# Designing a Minibinder for a Thioredoxin Family Protein

## The target and its site

The target is a thioredoxin family protein from Chloroflexota; the sequence used may be one domain of it. Many members of this family carry out thiol-disulfide chemistry.

Target sequence: MTSPTSVVTPERYATGIGSYQEWLAAAAEDKRPEFEKHYQAYEPKAEDIAAIKALVEQKGVQALVIGTDWCPDVWRGLPVLARIGEASGMPVRYFERDANKDIMAEFLNQGEFESVPTVVFYDGDHNYLYHFIERPLTANAKMAELRKEILEPAPQEDGPEKDAARAKYREATAAEAGQWRHDTLSEIRANLESKLK

The binder is a minibinder of 89 residues.

Starting binder sequence: MTREERERALRREAKELAYDFMRRASAADSPEEVRALLARFKRRVRAAAERLGLEELLNDVRETELAVFFLGDFVEAKLPGDKDVFDFR

Computed backbone of the complex, before any changes:
Amino acid sequence: MTSPTSVVTPERYATGIGSYQEWLAAAAEDKRPEFEKHYQAYEPKAEDIAAIKALVEQKGVQALVIGTDWCPDVWRGLPVLARIGEASGMPVRYFERDANKDIMAEFLNQGEFESVPTVVFYDGDHNYLYHFIERPLTANAKMAELRKEILEPAPQEDGPEKDAARAKYREATAAEAGQWRHDTLSEIRANLESKLK
Amino acid sequence: MTREERERALRREAKELAYDFMRRASAADSPEEVRALLARFKRRVRAAAERLGLEELLNDVRETELAVFFLGDFVEAKLPGDKDVFDFR
């Protein structure tokens, strides 16, 4: 008896939405601007794209993205993968989470949570390489730092000071968005290079 | 359960409830429906915190971080300028 180790066969992978534009057309109309502002704001660094392009040409690297159109983490992260694919030639296929729960179940965050976006990478022989969940590690570390610096010193009770701390925290995290997009590609590149050497 | 285990459970349940809220609110036809769903989300998070003995976290920086960062862009898109959305009291 042989059992597949993954429900993501080459045939299943091919069923994914084939382009960012098709993903956007399938998304609810009022969500399209949310994806577009992150897509338009991101210009991948040329040296990182060149590295991904080399891996695509030499090893056949391809990606699948699991997302939803209502999650802000997907609004931020899915366009990054779209821009990487467009710039490097890496194939990217998009899967809506709630229609593909069997795929989501293979890549649970901490073994429990169906986090989106989740991005899964394969080589040209469809061997699993690595997957990326939600946000780069530097974003999680920076959010923790900013929470300690801005939110924790604020009063516990609601009022103008707590409102100001919330606004300052949102402003500070928004200011990191550009760097976190670059960090996403840098992290992906490092992991793919490690897996494919 | 240790306190750390209860905190992780609350954060996990709150994130699940936030995903459920966002999914339902994304289909809502009006700001009034979004506000009703948000109010229900807040009550469910409060109920979870009460079950886990962590009511103080409703005003803690973790709950503020959940509301401000994790949900903030979603709520701003659906209810532009609504500041009461972050009040879990």

Every structure here is computed, and so is every outcome: each effect comes from comparing the interface scores a structure prediction model gives before and after the changes. Nothing has been measured.

The target's site mixes aromatic and charged residues. Trp70, Pro72, Trp75 and Phe113 offer greasy surface, Asp30, Glu34, Glu112, Glu134 and Asp158 are acidic, and Arg76, Arg135, Arg166 and Arg170 are basic. The binder meets it with helix 1 (Arg12 to Arg23), with Phe69 and helix 3, and with its C-terminal tail.

## Trial 1

The changes are E16L, F70W, F74G and R89H. In the binder, Glu16 rests on the target's Phe113, Phe70 only grazes its surroundings, Phe74 sits against Trp70, Pro72 and Trp75, and Arg89 forms a salt bridge with Asp158.

Predicted binding is far weaker, so the starting design remains the best design so far. The model finds no placement it trusts, leaving no new contacts to read. F74G may contribute, since glycine has no side chain to cover the target's aromatic surface, but the four changes cannot be separated.

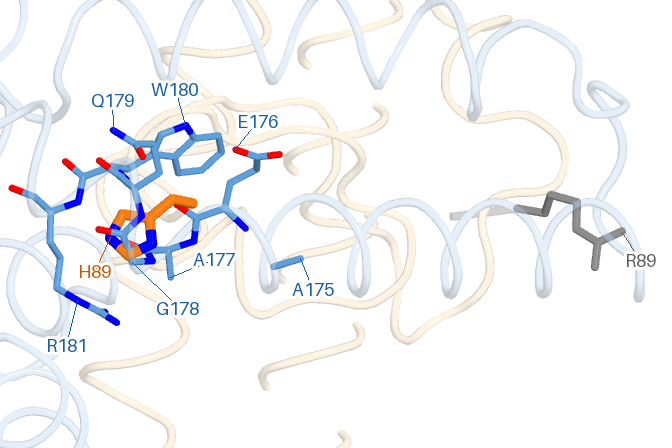
Close-up of R89H, with the variant laid onto the earlier design's pose, near target residues Trp180 and Arg181; the old side chain is gray, the new one orange and the target's residues blue. Only one of the repeated predictions is pictured each time, with dashes for its possible hydrogen bonds; the description keeps to bonds found in a majority of the models.

## Trial 2

The changes are R12K, N59L, E65D and A77V. Binder Arg12 packs against the target's Glu112 and pairs with its charge. Asn59 and Ala77 make only slight contact, and Glu65 makes none that lasts.

This combination falls far behind in the prediction and is dropped. Again there is no reliable pose. R12K and E65D both preserve charge, and the earlier contacts do not explain so large a loss.

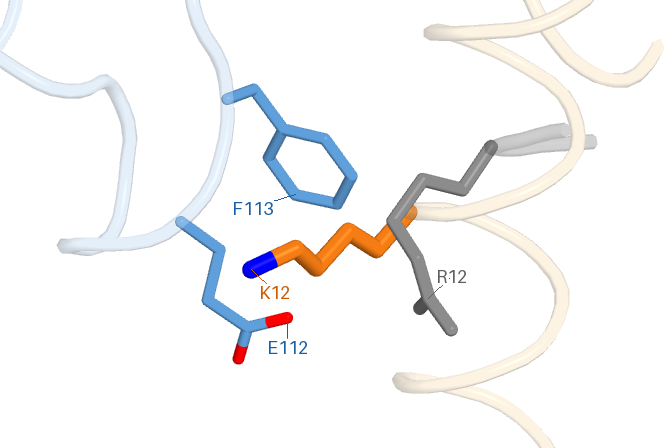
Close-up of R12K beside target residues Glu112 and Phe113.

## Trial 3

The changes are K15R, M22Y, V68D and F69Y. Binder Lys15 lies on the target's Phe113, hydrogen-bonds to Ser115 and forms a salt bridge with Glu134. Met22 covers Trp70 and Pro72, Val68 brushes past Arg166, Tyr169 and Arg170, and Phe69 nestles among Arg76, Arg135, Met143, Thr173 and Trp180.

The variant is predicted to bind less well, and the best design so far stands. Arg15 keeps the salt bridge but loses the hydrogen bond to Ser115. Tyr22 holds the same contacts as Met22, Asp68 finds no stable partner, and Tyr69 no longer reaches Arg76 or Thr173. The lost contacts at 15 and 69 probably outweigh small gains elsewhere, including a hydrogen bond from the binder's Tyr19 to the target's Glu134.

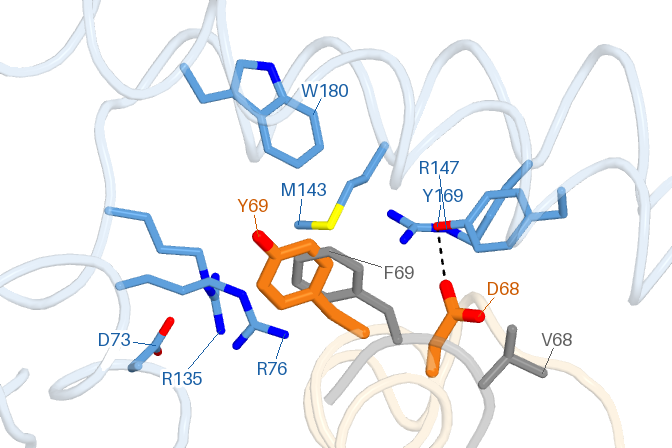
Close-up of F69Y and V68D among target residues Arg76, Arg135, Met143, Tyr169 and Trp180.

## Trial 4

The changes are T64Y, A77K, K78Y and F86M. Binder Thr64 has no lasting contact, and Ala77 barely meets the target's Glu34 and Trp75. Lys78 pairs with Asp30 but sits close to Lys31, a like charge. Phe86 packs against Arg166 and hydrogen-bonds to it through its backbone.

Predicted binding is stronger, and this becomes the best design so far. Tyr64 now covers Leu151 and Arg166. Lys77 forms a salt bridge with Glu34, and its side chain hydrogen-bonds to the backbone of Asp30. Tyr78 hydrogen-bonds to Asp30 and Lys31. Met86 keeps its packing but loses the backbone hydrogen bond. A likely reason is better charge matching around the target's Asp30, Lys31 and Glu34, though the changes arrive together.

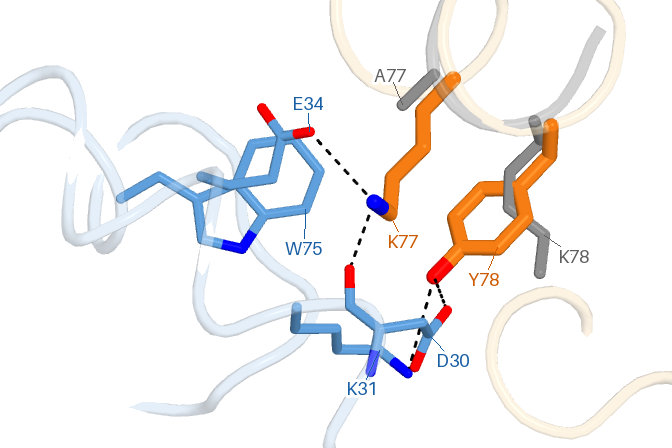
Close-up of A77K and K78Y near target residues Asp30, Lys31, Glu34 and Trp75.

## Trial 5

The changes are K15N, Y19D, E65H and F74N. Lys15 has the contacts described in trial 3. Binder Tyr19 packs against the target's Trp70, Cys71, Phe113, Ser115 and Val116, and its side chain hydrogen-bonds to the backbone of Val116. Glu65 now touches Met143 and forms a salt bridge with Arg147, while Phe74 has only light contact.

The prediction turns sharply against this variant, which is set aside. No dependable pose emerges. Y19D probably hurts, because a small, charged side chain cannot replace a large aromatic one on this surface, but it is not tested alone.

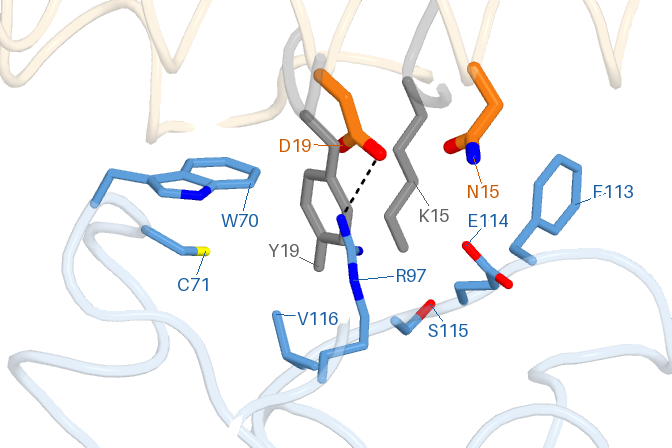
Close-up of Y19D and K15N near target residues Trp70, Cys71, Phe113, Ser115 and Val116.

## Trial 6

The changes are Y19M, R23Y, E65D and G72N. Tyr19 and Glu65 hold the contacts just described. Binder Arg23 lies over the target's Trp70, and Gly72 lightly touches Arg170.

This set is predicted to weaken binding greatly, so the trial 4 design is kept. The model offers no pose worth interpreting. Methionine is greasy, but it cannot supply the side-chain hydrogen bond that Tyr19 gives Val116, which may be part of the cost.

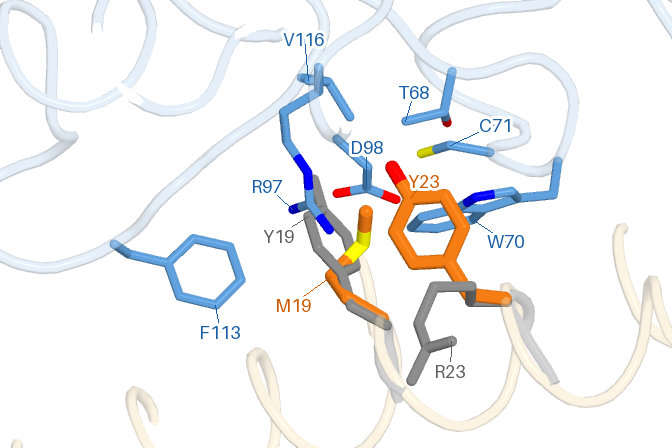
Close-up of Y19M and R23Y, with the variant laid onto the earlier design's pose, near target residues Trp70, Cys71, Phe113 and Val116.

## Trial 7

The changes are M1Q, A39R, F69W and V85F. Binder residues 1, 39 and 85 have no steady contact with the target. Phe69 packs against the target's Arg76, Arg135, Met143 and Trp180.

Predicted binding is essentially unchanged, and the variant is not carried forward. Trp69 keeps all of those contacts, adds Thr173 and gains a backbone hydrogen bond to Arg76. Elsewhere, Val61 loses Glu152 and Arg89 comes near Lys162, a like charge. The larger aromatic ring seems to be tolerated here.

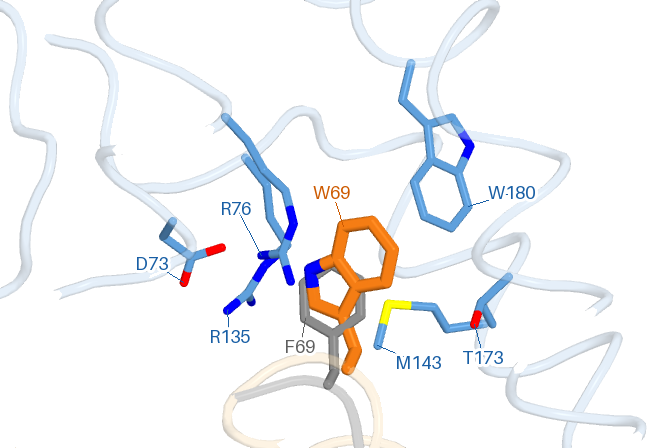
Close-up of F69W among target residues Arg76, Arg135, Met143, Thr173 and Trp180.

## Trial 8

The changes are Y19F, M22I, R23N and S26I. Tyr19 and Arg23 sit as before, and binder Met22 covers the target's Trp70 and Pro72. Ser26 hydrogen-bonds to Lys31 through its backbone.

The variant comes out far behind in the prediction, and the best design so far is untouched. There is no credible pose to inspect. Y19F removes only a hydroxyl, and with it the hydrogen bond to Val116; that may matter, but three neighboring changes share the result.

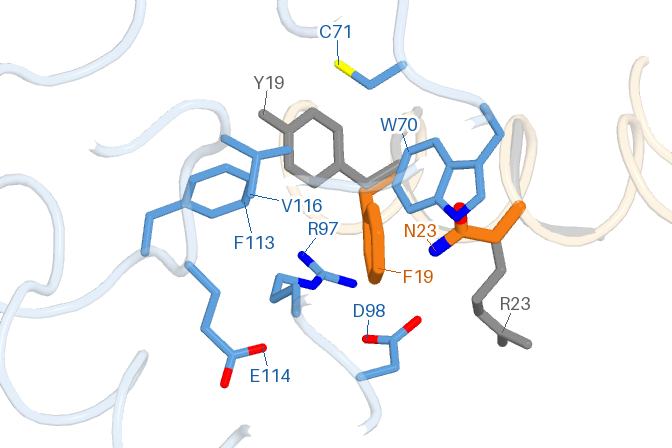
Close-up of Y19F and R23N, with the variant laid onto the earlier design's pose, near target residues Trp70, Cys71, Phe113 and Val116.

## Trial 9

The changes are R12K, Y64D, F69S and F70K. Arg12 pairs with the target's Glu112, Tyr64 covers Leu151 and Arg166, Phe69 fills its usual place, and Phe70 packs against Asp73 and Arg135.

Predicted binding is much weaker, and the variant is discarded. This time the contacts can be read. Lys12 still touches Glu112 but without the salt bridge, Asp64 keeps only Leu151, and Ser69 just reaches Met143. Lys70 forms salt bridges with Asp73 and Glu134, yet sits near Arg135. New charge pairs apparently do not repay the loss of packing, most visibly at position 69.

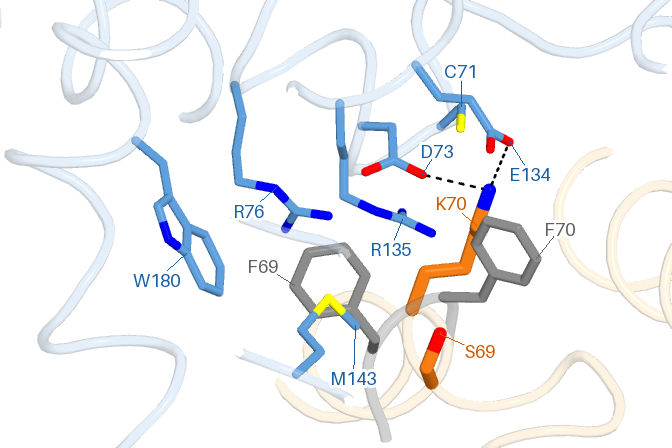
Close-up of F70K and F69S near target residues Asp73, Arg76, Glu134, Arg135, Met143 and Trp180.

## Trial 10

The changes are E16K, S26N, F69M and E76R. Glu16 rests on the target's Phe113, Ser26 offers its backbone to Lys31, Phe69 is packed as before, and Glu76 skims Arg170.

The combination is predicted to bind far less well, leaving the trial 4 design in place. No pose is trustworthy. F69M may contribute, since methionine is greasy but lacks an aromatic ring.

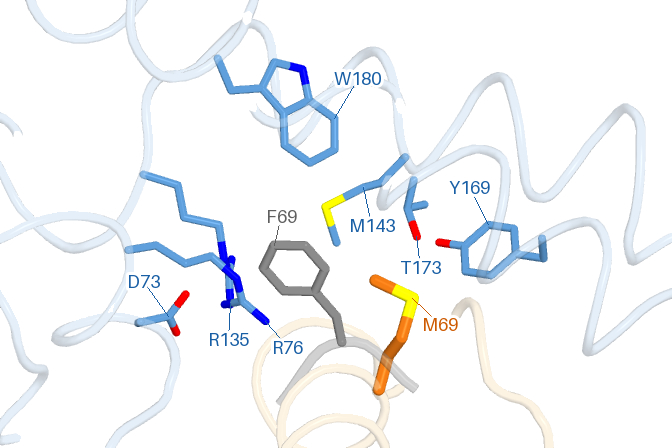
Close-up of F69M, with the variant laid onto the earlier design's pose, among target residues Arg76, Arg135, Met143, Thr173 and Trp180.

## Trial 11

The changes are R40E, F70S, G72P and D87N. Binder Arg40 is clear of the target. Phe70 packs against Asp73 and Arg135, Gly72 touches Arg170 lightly, and Asp87 lies near Asp158, a like charge.

This variant comes out ahead in the prediction and becomes the best design so far. Ser70 hydrogen-bonds to Asp73, including its backbone, and to Arg76, while also packing on Pro72. The binder's Pro72 rests on Arg170, and Asn87 carries no charge to repel Asp158. Some packing by Met22, Val61 and Val68 is lost. A small polar side chain at 70 plausibly suits the charged surface there, though its share of the gain is unknown.

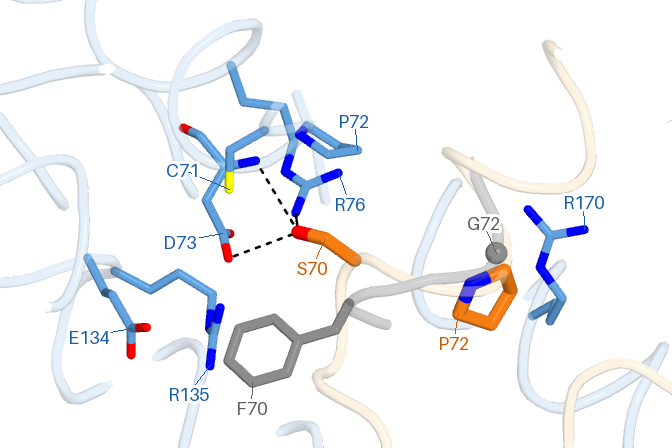
Close-up of F70S and G72P near target residues Pro72, Asp73, Arg76, Arg135 and Arg170.

## Trial 12

The changes are R12E, R23L, S70E and E76I. Arg12 pairs with the target's Glu112, Arg23 covers Trp70, Ser70 has its new hydrogen bonds, and Glu76 now lacks steady contact.

Predicted binding drops steeply, and the trial 11 design stays. The model yields no firm pose. R12E would set one acid against another at Glu112, a plausible source of repulsion.

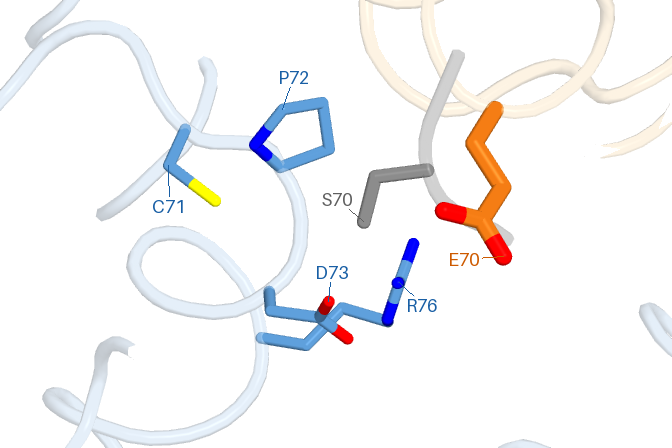
Close-up of S70E, with the variant laid onto the earlier design's pose, near target residues Pro72, Asp73 and Arg76.

## Trial 13

The changes are R12E, V61F, Y64F and E76M. Arg12 is again paired with Glu112. Binder Val61 packs against the target's Leu151 and Glu152, Tyr64 against Leu151 and Tyr169, and Glu76 has no steady contact.

The result is again far weaker in the prediction, and nothing is carried forward. With no reliable pose, the repulsion suggested for R12E remains only a candidate, because position 76 also changes in both trials.

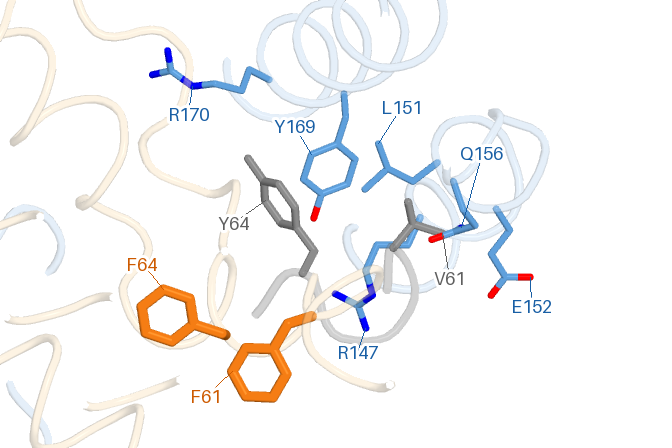
Close-up of V61F and Y64F, with the variant laid onto the earlier design's pose, near target residues Leu151, Glu152 and Tyr169.

## Trial 14

The changes are N59T, F69L, D73E and F74Y. Asn59 makes slight contact, and Phe69 packs against the target's Arg76, Arg135, Met143 and Thr173. Binder Asp73 touches Pro72 and forms salt bridges with Arg76 and Arg170, while Phe74 rests on Pro72.

The variant is predicted to bind more weakly, so the best design so far holds. Leu69 keeps only Arg135 and Met143, and Glu73 loses Arg170. Thr59 gains Gln156 and Tyr74 gains Trp75. The lost contacts at 69 and 73 probably outweigh these gains.

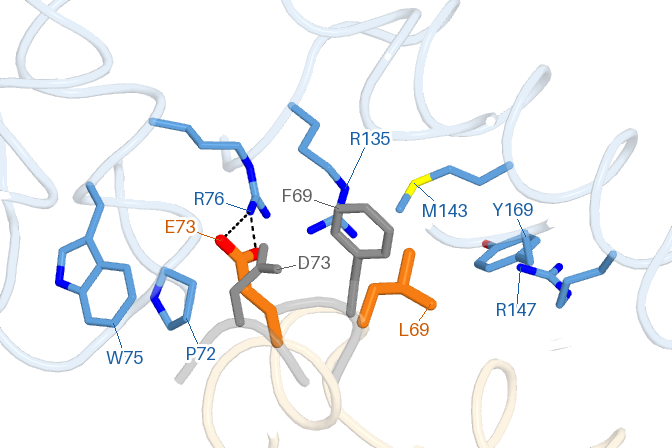
Close-up of F69L and D73E near target residues Pro72, Arg76, Arg135 and Met143.

## Trial 15

The changes are K15I, D73E, F74W and R89Y. Lys15 and Arg89 form salt bridges with the target's Glu134 and Asp158; Asp73 and Phe74 are as in trial 14.

Binding is predicted to be far weaker, and the variant is rejected. Ile15 keeps only Phe113, Glu73 again loses Arg170, and Tyr89 finds no lasting contact. Trp74 gains Trp75 and a side-chain hydrogen bond to the backbone of Trp70. Tyr19 loses its hydrogen bond to Val116. The missing charge pairs likely cost more than the tryptophan adds.

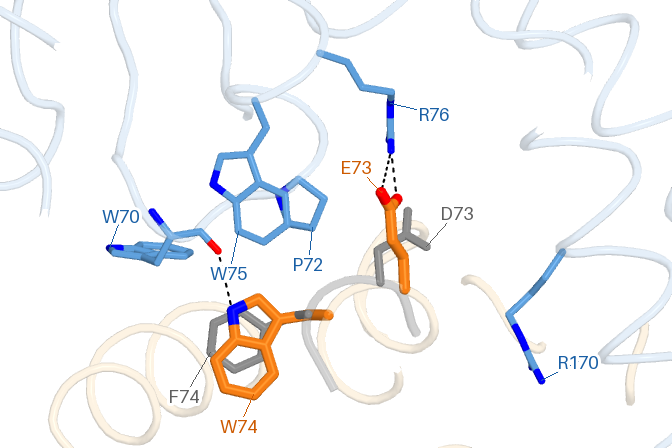
Close-up of D73E and F74W near target residues Trp70, Pro72, Trp75, Arg76 and Arg170.

## Trial 16

The changes are R12A, V61I, R62M and F74Y. Arg12 pairs with the target's Glu112, Val61 packs against Leu151 and Glu152, Arg62 lies on Glu152, and Phe74 touches Pro72.

The variant falls behind in the prediction, and the trial 11 design is retained. Ala12 touches Phe113 instead, while Ile61 and Met62 lose steady contact. Tyr74 reaches Trp70, Pro72 and Trp75. Removing two arginines that sit beside acidic residues may explain the loss.

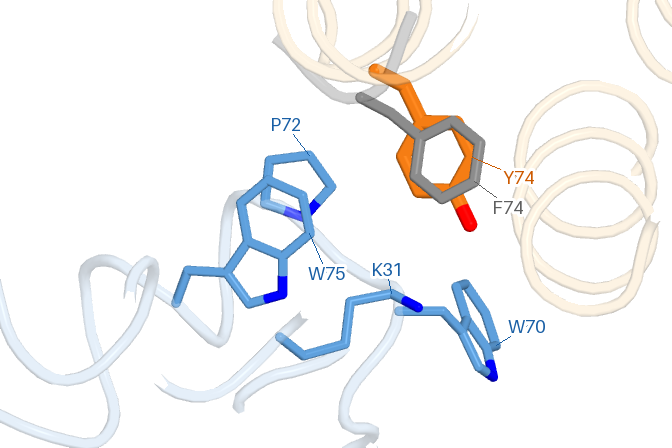
Close-up of F74Y near target residues Trp70, Pro72 and Trp75.

## The best design

The overall best is the trial 11 design, which is predicted to bind more strongly than the start. It combines T64Y, A77K, K78Y and F86M with R40E, F70S, G72P and D87N.

Final binder sequence: MTREERERALRREAKELAYDFMRRASAADSPEEVRALLAEFKRRVRAAAERLGLEELLNDVREYELAVFSLPDFVEKYLPGDKDVMNFR

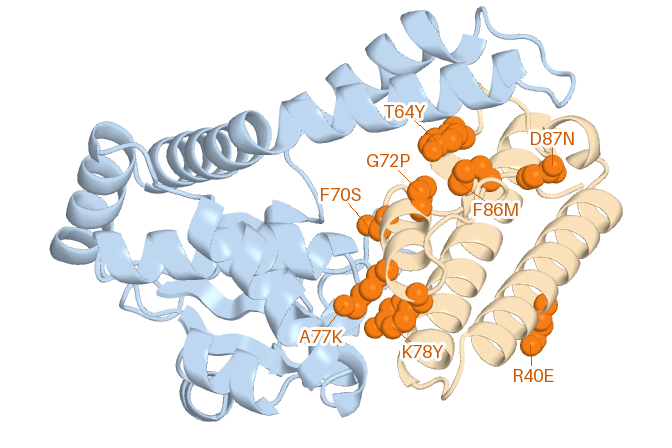
The whole final complex, with the target in pale blue, the binder in pale orange, and the side chains that differ from the start as orange spheres.

## What this target wants from a binder

The predictions favor a helix 1 that combines one well-placed aromatic with positive charge. Tyr19 lies at its center: Asp, Met and Phe there all appear in much weaker variants, which favors keeping both ring and hydroxyl. Lys15 suits Phe113, Ser115 and Glu134 together, and even arginine loses a contact. Arg12 belongs beside Glu112; Lys, Glu and Ala all accompany losses.

Position 69 favors a large aromatic. Trp holds level, whereas Tyr, Leu, Met and Ser all occur in weaker variants. Phe74 is best left alone: Tyr and Trp touch more of the target, yet their variants still fall behind, a reminder that more contacts need not mean stronger predicted binding.

In helix 3, the predictions favor small, polar Ser70, Asp73 to reach both Arg76 and Arg170, and Lys77 with Tyr78 beside Asp30, Lys31 and Glu34. At the tail, Arg89 answers Asp158.

What to avoid is an acid facing Glu112, a small or flexible side chain at 69, and the loss of established salt bridges. Nearly all these lessons come from changes made in groups, so each is a good first hypothesis to test singly.